Editing a nanobody against a bacterial DUF3293 domain-containing protein

The starting design is a nanobody that sets all three CDR loops against a patch of helices and loops on its target, a bacterial DUF3293 domain-containing protein. Every structure and outcome here is a computed prediction, not a laboratory measurement.

Target: MMNTIYLNTHFKSEANINDWPNDFAIITAYATTGEYWSEQQNKTADSALEGELKEHFNWVKRITGYSPQSGHSEPGWAVNSDWSQACDIGVQFKQDAIYYVSNNILTVSYCDERRKEVYVGKFLERLTHCGG

Starting nanobody: QVQLVESGGGLVQAGGSLRLSCAASGRTFSIAAMGWFRQAPGKERESVAAITRAFGTTHYADSVKGRFTISRDNSKNTVYLQMNSLKPEDTAVYYCAAERVTGGSGRLTYQYWGQGTQVTVSS

A model of the two together, with the target as the first chain:
Amino acid sequence: MMNTIYLNTHFKSEANINDWPNDFAIITAYATTGEYWSEQQNKTADSALEGELKEHFNWVKRITGYSPQSGHSEPGWAVNSDWSQACDIGVQFKQDAIYYVSNNILTVSYCDERRKEVYVGKFLERLTHCGG
Amino acid sequence: QVQLVESGGGLVQAGGSLRLSCAASGRTFSIAAMGWFRQAPGKERESVAAITRAFGTTHYADSVKGRFTISRDNSKNTVYLQMNSLKPEDTAVYYCAAERVTGGSGRLTYQYWGQGTQVTVSS
């Protein structure tokens, strides 16, 4: 059963991103729900994820996931990986779940043996630009 | 949990080649890396090679660089060790091992081990 918190997520990006691929993942390295990491631990993990992604992929963009209800947000990365690899990256970075976008359809998947794409909504309808 | 099964060991002349295989089964999506270790009689077990699941990053012991190649097939949950230019000092029991990510520390440790496969290199 998919945690309903994951079904409410929206995203913020820089306004100048106009070249979204048809298929990409959204992955964070911040501590998962129910864990508490220091700000420095989160930033260290985020930098490590950025480094690995930029070394292996040619389209990597900053994106932030947030809850419209609570305002809680976590920085992450949009990356042109395939879905299975995105789940494996999630495991490496201790993530419960990752998001995937295919032809504007947004899904969420647990990274472990429960992995399967669960519909969330349309990506562009859940995207806002930060900093206006 | 995870089970690991090695195959491909045997007796080979110095200068020859062998290919080891390790198939993983069970809860394999939680495995972050797989690797090979070896232990010769009277010596401590040593790391030989490792490969990560997500990015395929490889690591090798200095003593095998240029001669051994680790590779993977994630669709079969299998890693391979191609061993070329074998020397008598490569004689050992070779063990497959798998690392899982546990806890919040980020440190990986090998949690699952195969039974081992004997490689004997005669001069």
């Amino acid at each position: 059963m998919m945690n309903t918190i994951y079904l409410n997520t929206h995203f913020k990006s820089e306004a100048n991103i106009n070249d979204w691929p048809n298929d990409f993942a959204i992955i964070t390295a911040y501590a998962t729900t129910g864990e508490y990491w220091s700000e420095q631990q989160n930033k260290t993990a985020d930098s490590a994820l950025e480094g690995e992604l930029k070394e292996h992929f040619n389209w990597v963009k900053r994106i932030t996931g947030y809850s419209p209800q609570s305002g809680h947000s976590e920085p992450g990365w949009a990356v042109n990986s395939d879905w299975s690899q995105a789940c494996d990256i999630g495991v490496q970075f201790k993530q419960d779940a990752i998001y995937y976008v295919s032809n504007n359809i947004l899904t969420v998947s647990y990274c472990d043996e429960r992995r399967k794409e669960v519909y969330v909504g349309k990506f562009l309808e859940r995207l806002t630009h930060c900093g206006g | 949990q995870v089970q690991l099964v090695e195959s491909g060991g045997g007796l080979v002349q110095a200068g020859g080649s062998l290919r080891l295989s390790c198939a993983a089964s069970g809860r394999t999506f939680s495995i972050a890396a797989m690797g090979w270790f070896r232990q010769a009689p009277g010596k401590e077990r040593e790391s030989v090679a490792a490969i990560t699941r997500a990015f395929g990053t490889t690591h090798y012991a200095d003593s095998v660089k240029g001669r051994f190649t680790i590779s993977r097939d994630n669709s079969k949950n299998t890693v391979y060790l191609q061993m070329n230019s074998l020397k008598p000092e490569d004689t050992a029991v070779y063990y497959c091992a798998a690392e899982r990510v546990t806890g919040g520390s980020g440190r990986l440790t090998y949690q699952y081990w195969g039974q081992g496969t004997q490689v004997t290199v005669s001069s």

Numbering is sequential along each chain, with no antibody scheme, and edits are always to the binder. In CDR1, Arg27, Thr28 and Phe29 gather around target Glu113. In CDR2, Arg53 forms a salt bridge with target Asp88, while Ala54 and Phe55 lie against the helices. In CDR3, Val101 and Gly103 meet target Lys94. Each step is compared with the incumbent, the best design so far.

What happens with histidine in place of Ala54 and asparagine in place of Val101? The design is predicted to bind far worse. The bulkier His54 makes its backbone hydrogen bond to target Gln92 instead of Gln85, and Asn101 bonds to target Gln95, but CDR1 loses two backbone hydrogen bonds to target Glu113. The binder may have shifted, though either edit could be responsible.

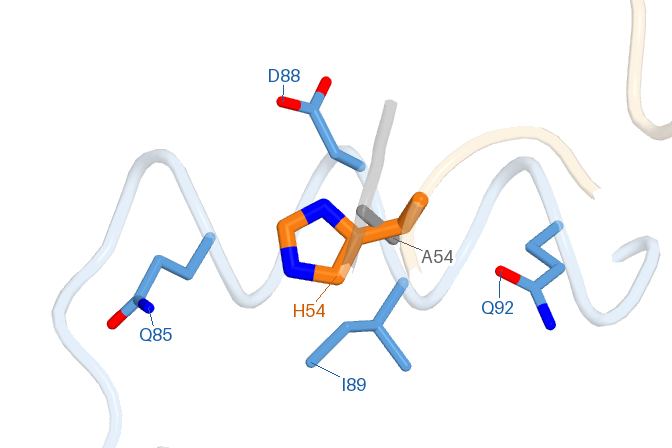
Histidine in place of Ala54 near target Gln85, Asp88 and Gln92, with the old side chain gray, the new one orange and target residues blue. Only one of the repeated predictions is pictured each time, with dashes for its possible hydrogen bonds; the text counts only contacts that most of the models share.

How does the binder fare with alanine in place of Phe29 and arginine in place of Phe55? It is expected to be a much weaker binder, and no reliable pose emerges. Two rings disappear: Phe29 lay against target Asp112, Glu113 and Arg115, and Phe55 against target Glu52, Leu53, His56, Ile89 and Gln92. Lost packing is a plausible cause.

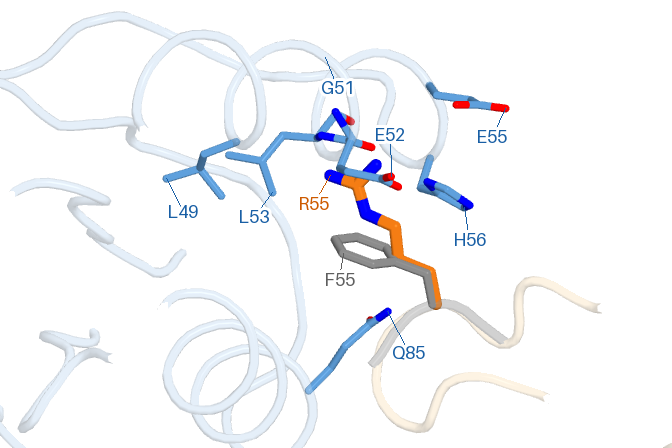
Arginine in place of Phe55, overlaid on the earlier pose near target Glu52, Leu53 and His56.

What about lysine in place of Phe55 and asparagine in place of Gly106? This variant is predicted to bind far worse and cannot be placed with confidence. Gly106 had no steady contact, so suspicion falls on putting a charge where the ring met the target's hydrophobic Leu53 and Ile89.

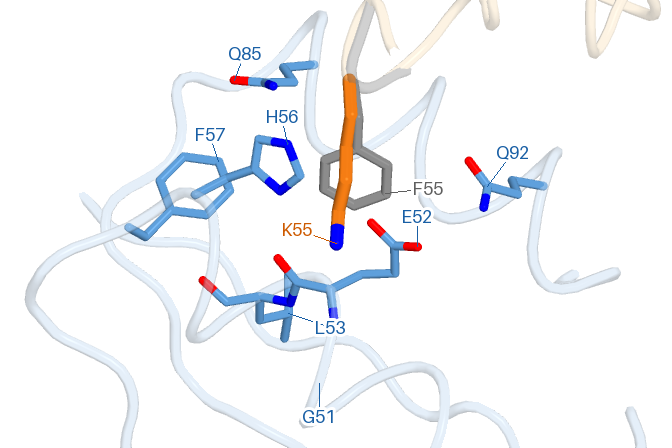
Lysine in place of Phe55, overlaid on the earlier pose near target Glu52, Leu53 and His56.

What follows from asparagine in place of Ser30 and valine in place of Arg53? A weaker binder is expected. Position 30 still only grazes the target. Val53 rests against target Asp88 but cannot pair with its charge, and CDR1 loses packing and backbone hydrogen bonds at target Glu113. Either loss may contribute.

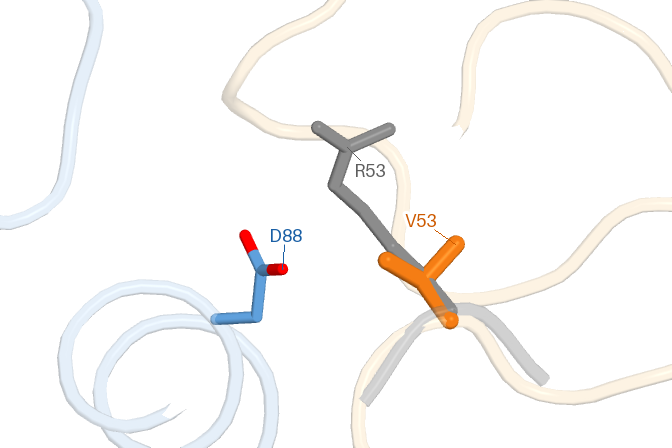
Valine in place of Arg53 beside target Asp88.

How do tryptophan in place of Ser30 and threonine in place of Arg53 compare? The pair is predicted to bind far worse than the incumbent. Threonine cannot keep the salt bridge to target Asp88, and tryptophan may crowd target Val91 and Glu113, but without a dependable pose this is conjecture.

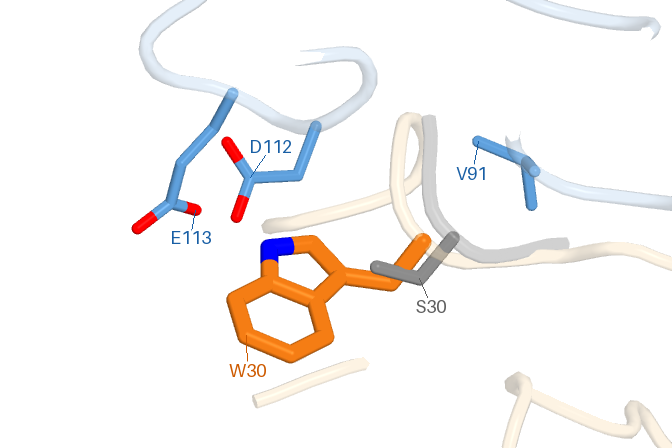
Tryptophan in place of Ser30 near target Val91, Asp112 and Glu113.

What comes of tyrosine in place of Phe55 and phenylalanine in place of Ser105? The result is expected to be a far weaker binder, with its placement uncertain. Tyrosine adds only a hydroxyl, which may be costly to bury against the target's helices. Ser105 had no lasting contact, although a large ring there could also disturb CDR3.

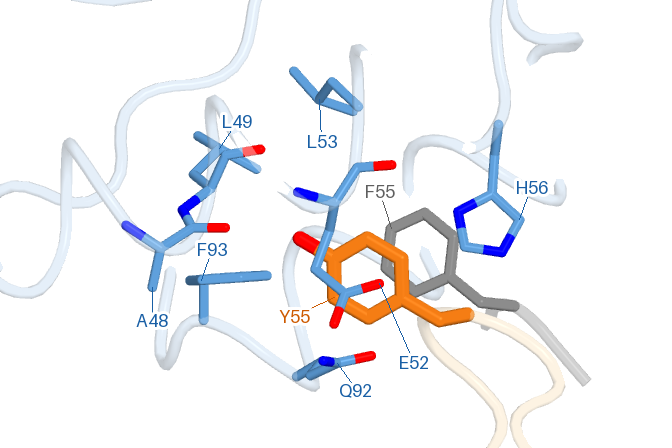
Tyrosine in place of Phe55, overlaid on the earlier pose near target Leu53, His56 and Gln92.

What is the effect of serine in place of Arg27 and proline in place of Arg107? The design is predicted to bind worse. Arg27 lay against target Glu113, which the short serine hardly reaches, while position 107 makes no steady contact before or after. Removing two positive charges may lessen attraction to this acidic surface.

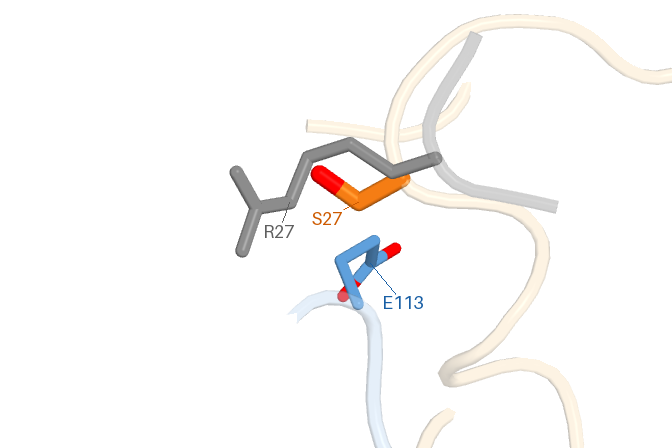
Serine in place of Arg27 beside target Glu113.

Where do leucine in place of Arg53 and tyrosine in place of Phe55 lead? A much weaker binder is expected, and the pose is unresolved. The edits remove the charge facing target Asp88 and alter the ring beside target Ile89, plausibly unsettling both CDR2 contacts.

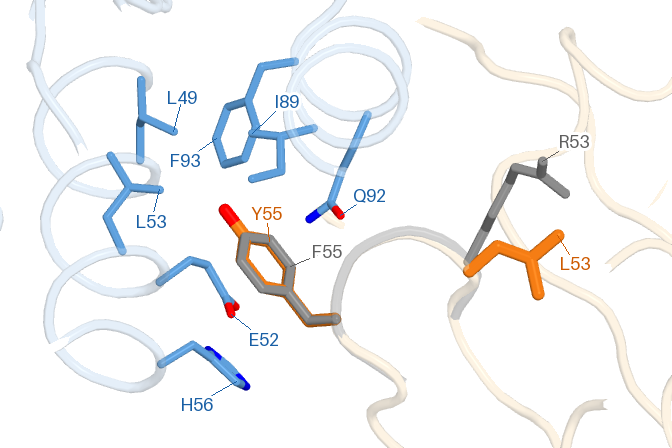
Tyrosine in place of Phe55 and leucine in place of Arg53, overlaid on the earlier pose near target His56 and Ile89.

What happens with histidine in place of Thr28 and tryptophan in place of Gly103? This design is predicted to bind far worse and has no trustworthy pose. Thr28 and Gly103 made backbone hydrogen bonds to target Glu113 and Lys94, respectively. Bulky rings might disturb the loop shapes that allow those bonds.

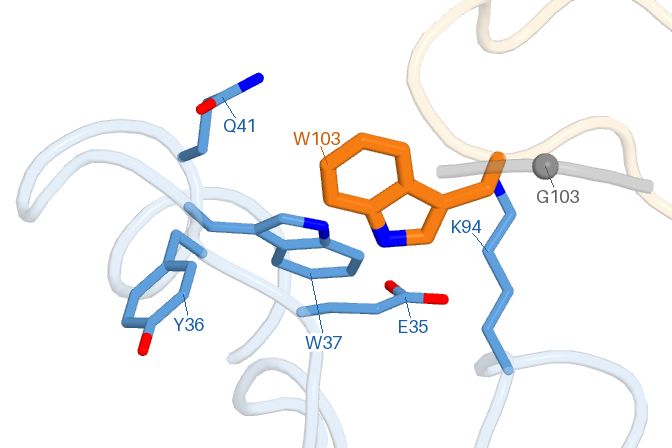
Tryptophan in place of Gly103, overlaid on the earlier pose near target Glu35, Trp37 and Lys94.

How about isoleucine in place of Ser30 and asparagine in place of Arg53? The variant is expected to be a weaker binder. Ile30 stays peripheral, and Asn53 merely brushes target Asp88. Binder Arg27 gains a salt bridge to target Asp112, but this and some new packing apparently fail to offset the lost Asp88 bridge and CDR1's lost bonds to target Glu113.

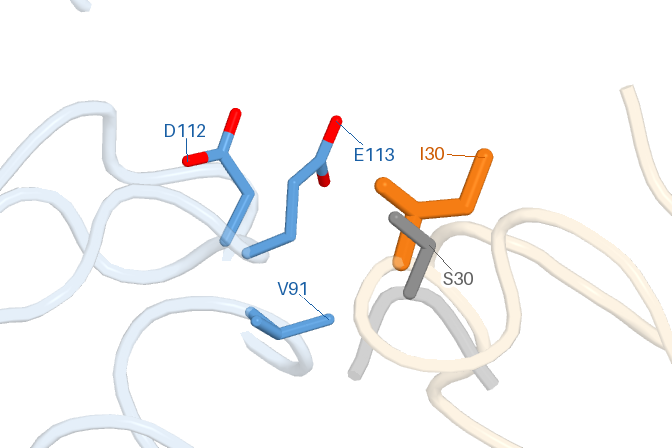
Isoleucine in place of Ser30 near target Val91, Asp112 and Glu113.

What do tyrosine in place of Arg53 and arginine in place of Ala54 bring? The design is predicted to bind much worse, with no settled placement. The positive charge moves one position along, to where a small alanine sat against target Asp88 and Ile89, and there may be too little room.

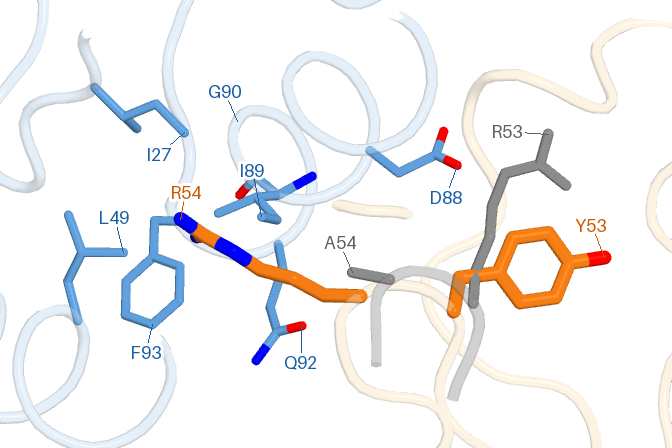
Arginine in place of Ala54 and tyrosine in place of Arg53, overlaid on the earlier pose near target Asp88 and Ile89.

What comes of leucine in place of Phe29 and proline in place of Val101? This design is predicted to bind better and becomes the incumbent, so both edits carry forward. Leu29 keeps the ring's contacts, while Pro101 leans on target Gln92 where valine met Lys94. Binder Phe55 trades target Gln92 for Phe57. These exchanges do not clearly explain the gain, though proline may stiffen CDR3 usefully.

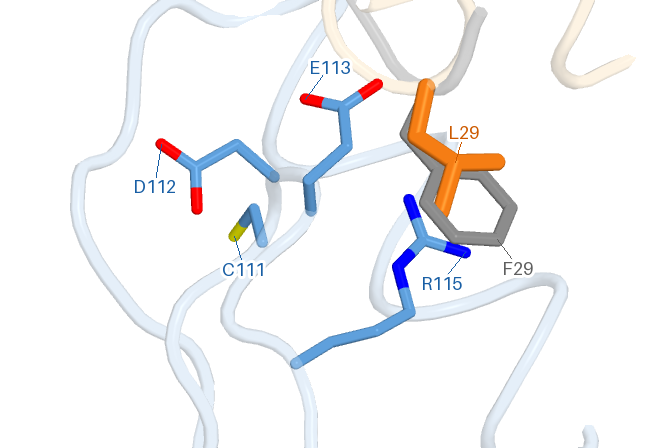
Leucine in place of Phe29 near target Asp112, Glu113 and Arg115.

How does the binder respond to isoleucine in place of Leu29 and lysine in place of Arg53? It is predicted to bind worse. Lys53 preserves the salt bridge to target Asp88, but binder positions 28 and 29 lose their backbone hydrogen bonds to target Glu113. Isoleucine branches next to the backbone, which may distort this stretch.

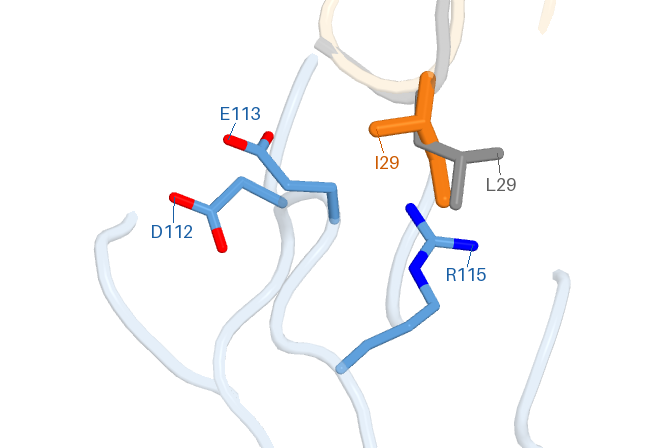
Isoleucine in place of Leu29 near target Asp112, Glu113 and Arg115.

What about glycine in place of Ser30 and arginine in place of Gly103? A stronger binder is expected, and both edits join the incumbent. Gly103 had come to merely graze target Trp37 and Lys94, whereas Arg103 forms a salt bridge with target Glu35. Gly30 retains the backbone hydrogen bond that serine had acquired to target Glu113. Binder Arg100 now pairs with that glutamate, and Leu29 adds a backbone hydrogen bond to target Arg115. The new charge pairs probably help, although neither edit is tested alone.

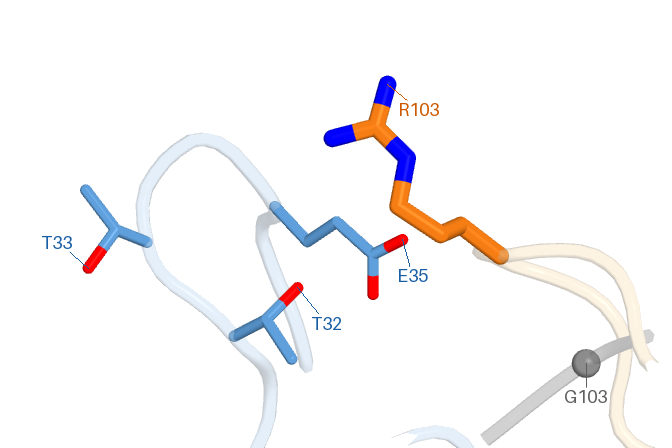
Arginine in place of Gly103 near target Thr33 and Glu35, with the old binder overlaid on the new pose.

What follows from arginine in place of Ala32 and asparagine in place of Leu108? The variant is predicted to bind better and takes over as incumbent. Arg32 lies against target Gln92, which alanine scarcely reached. Asn108 only skims target Lys94, yet binder Thr102 and Gly104 gain backbone hydrogen bonds to that lysine, and Ser105 settles against target Trp37. Either edit may help seat CDR3.

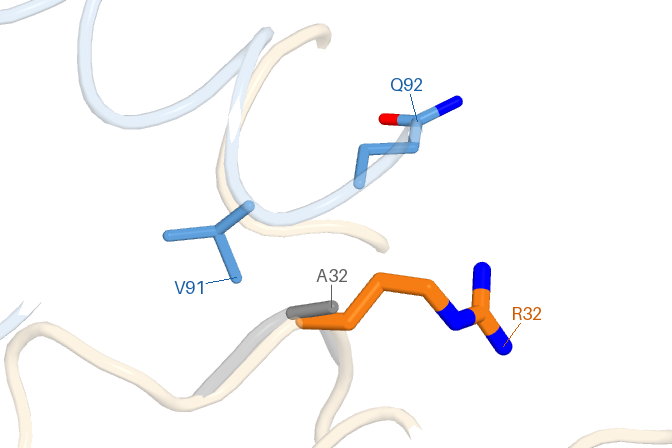
Arginine in place of Ala32 near target Val91 and Gln92.

What happens with lysine in place of both Arg53 and Phe55? The design is expected to be a far weaker binder, and no reliable pose is found. Since lysine at 53 could pair with target Asp88 in an earlier step, losing the ring at 55 is the likelier cause.

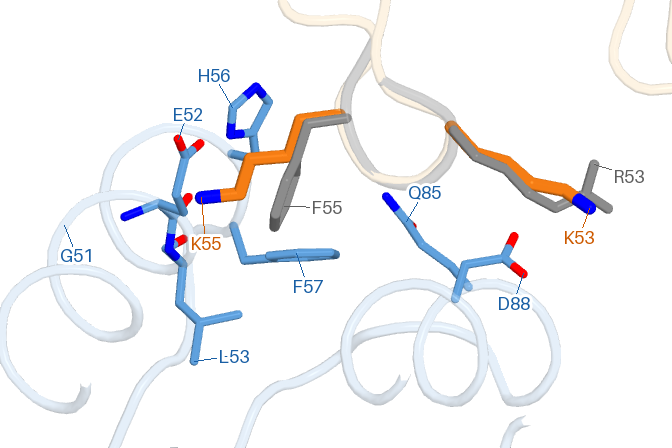
Lysine in place of Arg53 and Phe55, overlaid on the earlier pose near target Glu52, His56 and Asp88.

How do glutamate in place of Leu29 and lysine in place of Arg53 fare? The design is predicted to bind about as well, and the incumbent stays. Glu29 lies along target Asp112, Glu113 and Arg115, keeping the backbone hydrogen bond to Arg115. Binder positions 29 and 30 lose their bonds to target Glu113, and Lys53 touches target Asp88 without a salt bridge. The contacts do not explain why these losses cost so little.

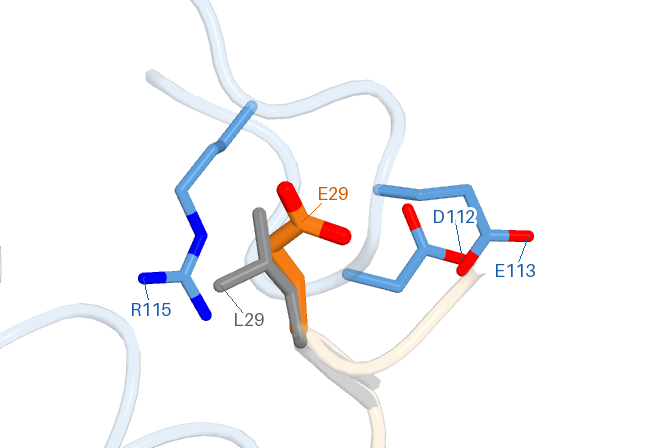
Glutamate in place of Leu29 near target Asp112, Glu113 and Arg115.

The best design overall carries Leu29, Gly30, Arg32, Pro101, Arg103 and Asn108. It has a confidently modelled interface and is predicted to bind far better than the start.

Final nanobody: QVQLVESGGGLVQAGGSLRLSCAASGRTLGIRAMGWFRQAPGKERESVAAITRAFGTTHYADSVKGRFTISRDNSKNTVYLQMNSLKPEDTAVYYCAAERPTRGSGRNTYQYWGQGTQVTVSS

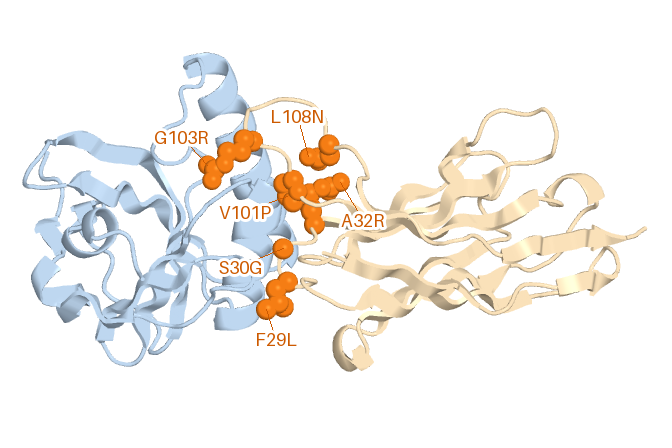
The final complex, with the target pale blue, the binder pale orange and side chains that differ from the start as orange spheres.

Against this target's helices, the predictions favor the original CDR2: arginine at 53 facing target Asp88, a small alanine at 54, and phenylalanine at 55 against target His56, Ile89 and Gln92. In CDR1 they favor leucine at 29 and glycine at 30, making backbone hydrogen bonds to the target's Glu113 loop, with a long arginine at 32 reaching target Gln92. The tie suggests that neither the Asp88 bridge nor the Glu113 hydrogen bonds are indispensable. In CDR3 they favor arginines at 100 and 103 for target Glu113 and Glu35, proline at 101, and small neighbors making backbone hydrogen bonds to target Lys94.

Because edits came in pairs, each preference is an inference. The clearest thing to avoid is replacing Phe55, since every variant with arginine, lysine or even tyrosine there is predicted to bind far worse. The predictions also disfavor designs with a bulky residue at 54 or an uncharged one at 53.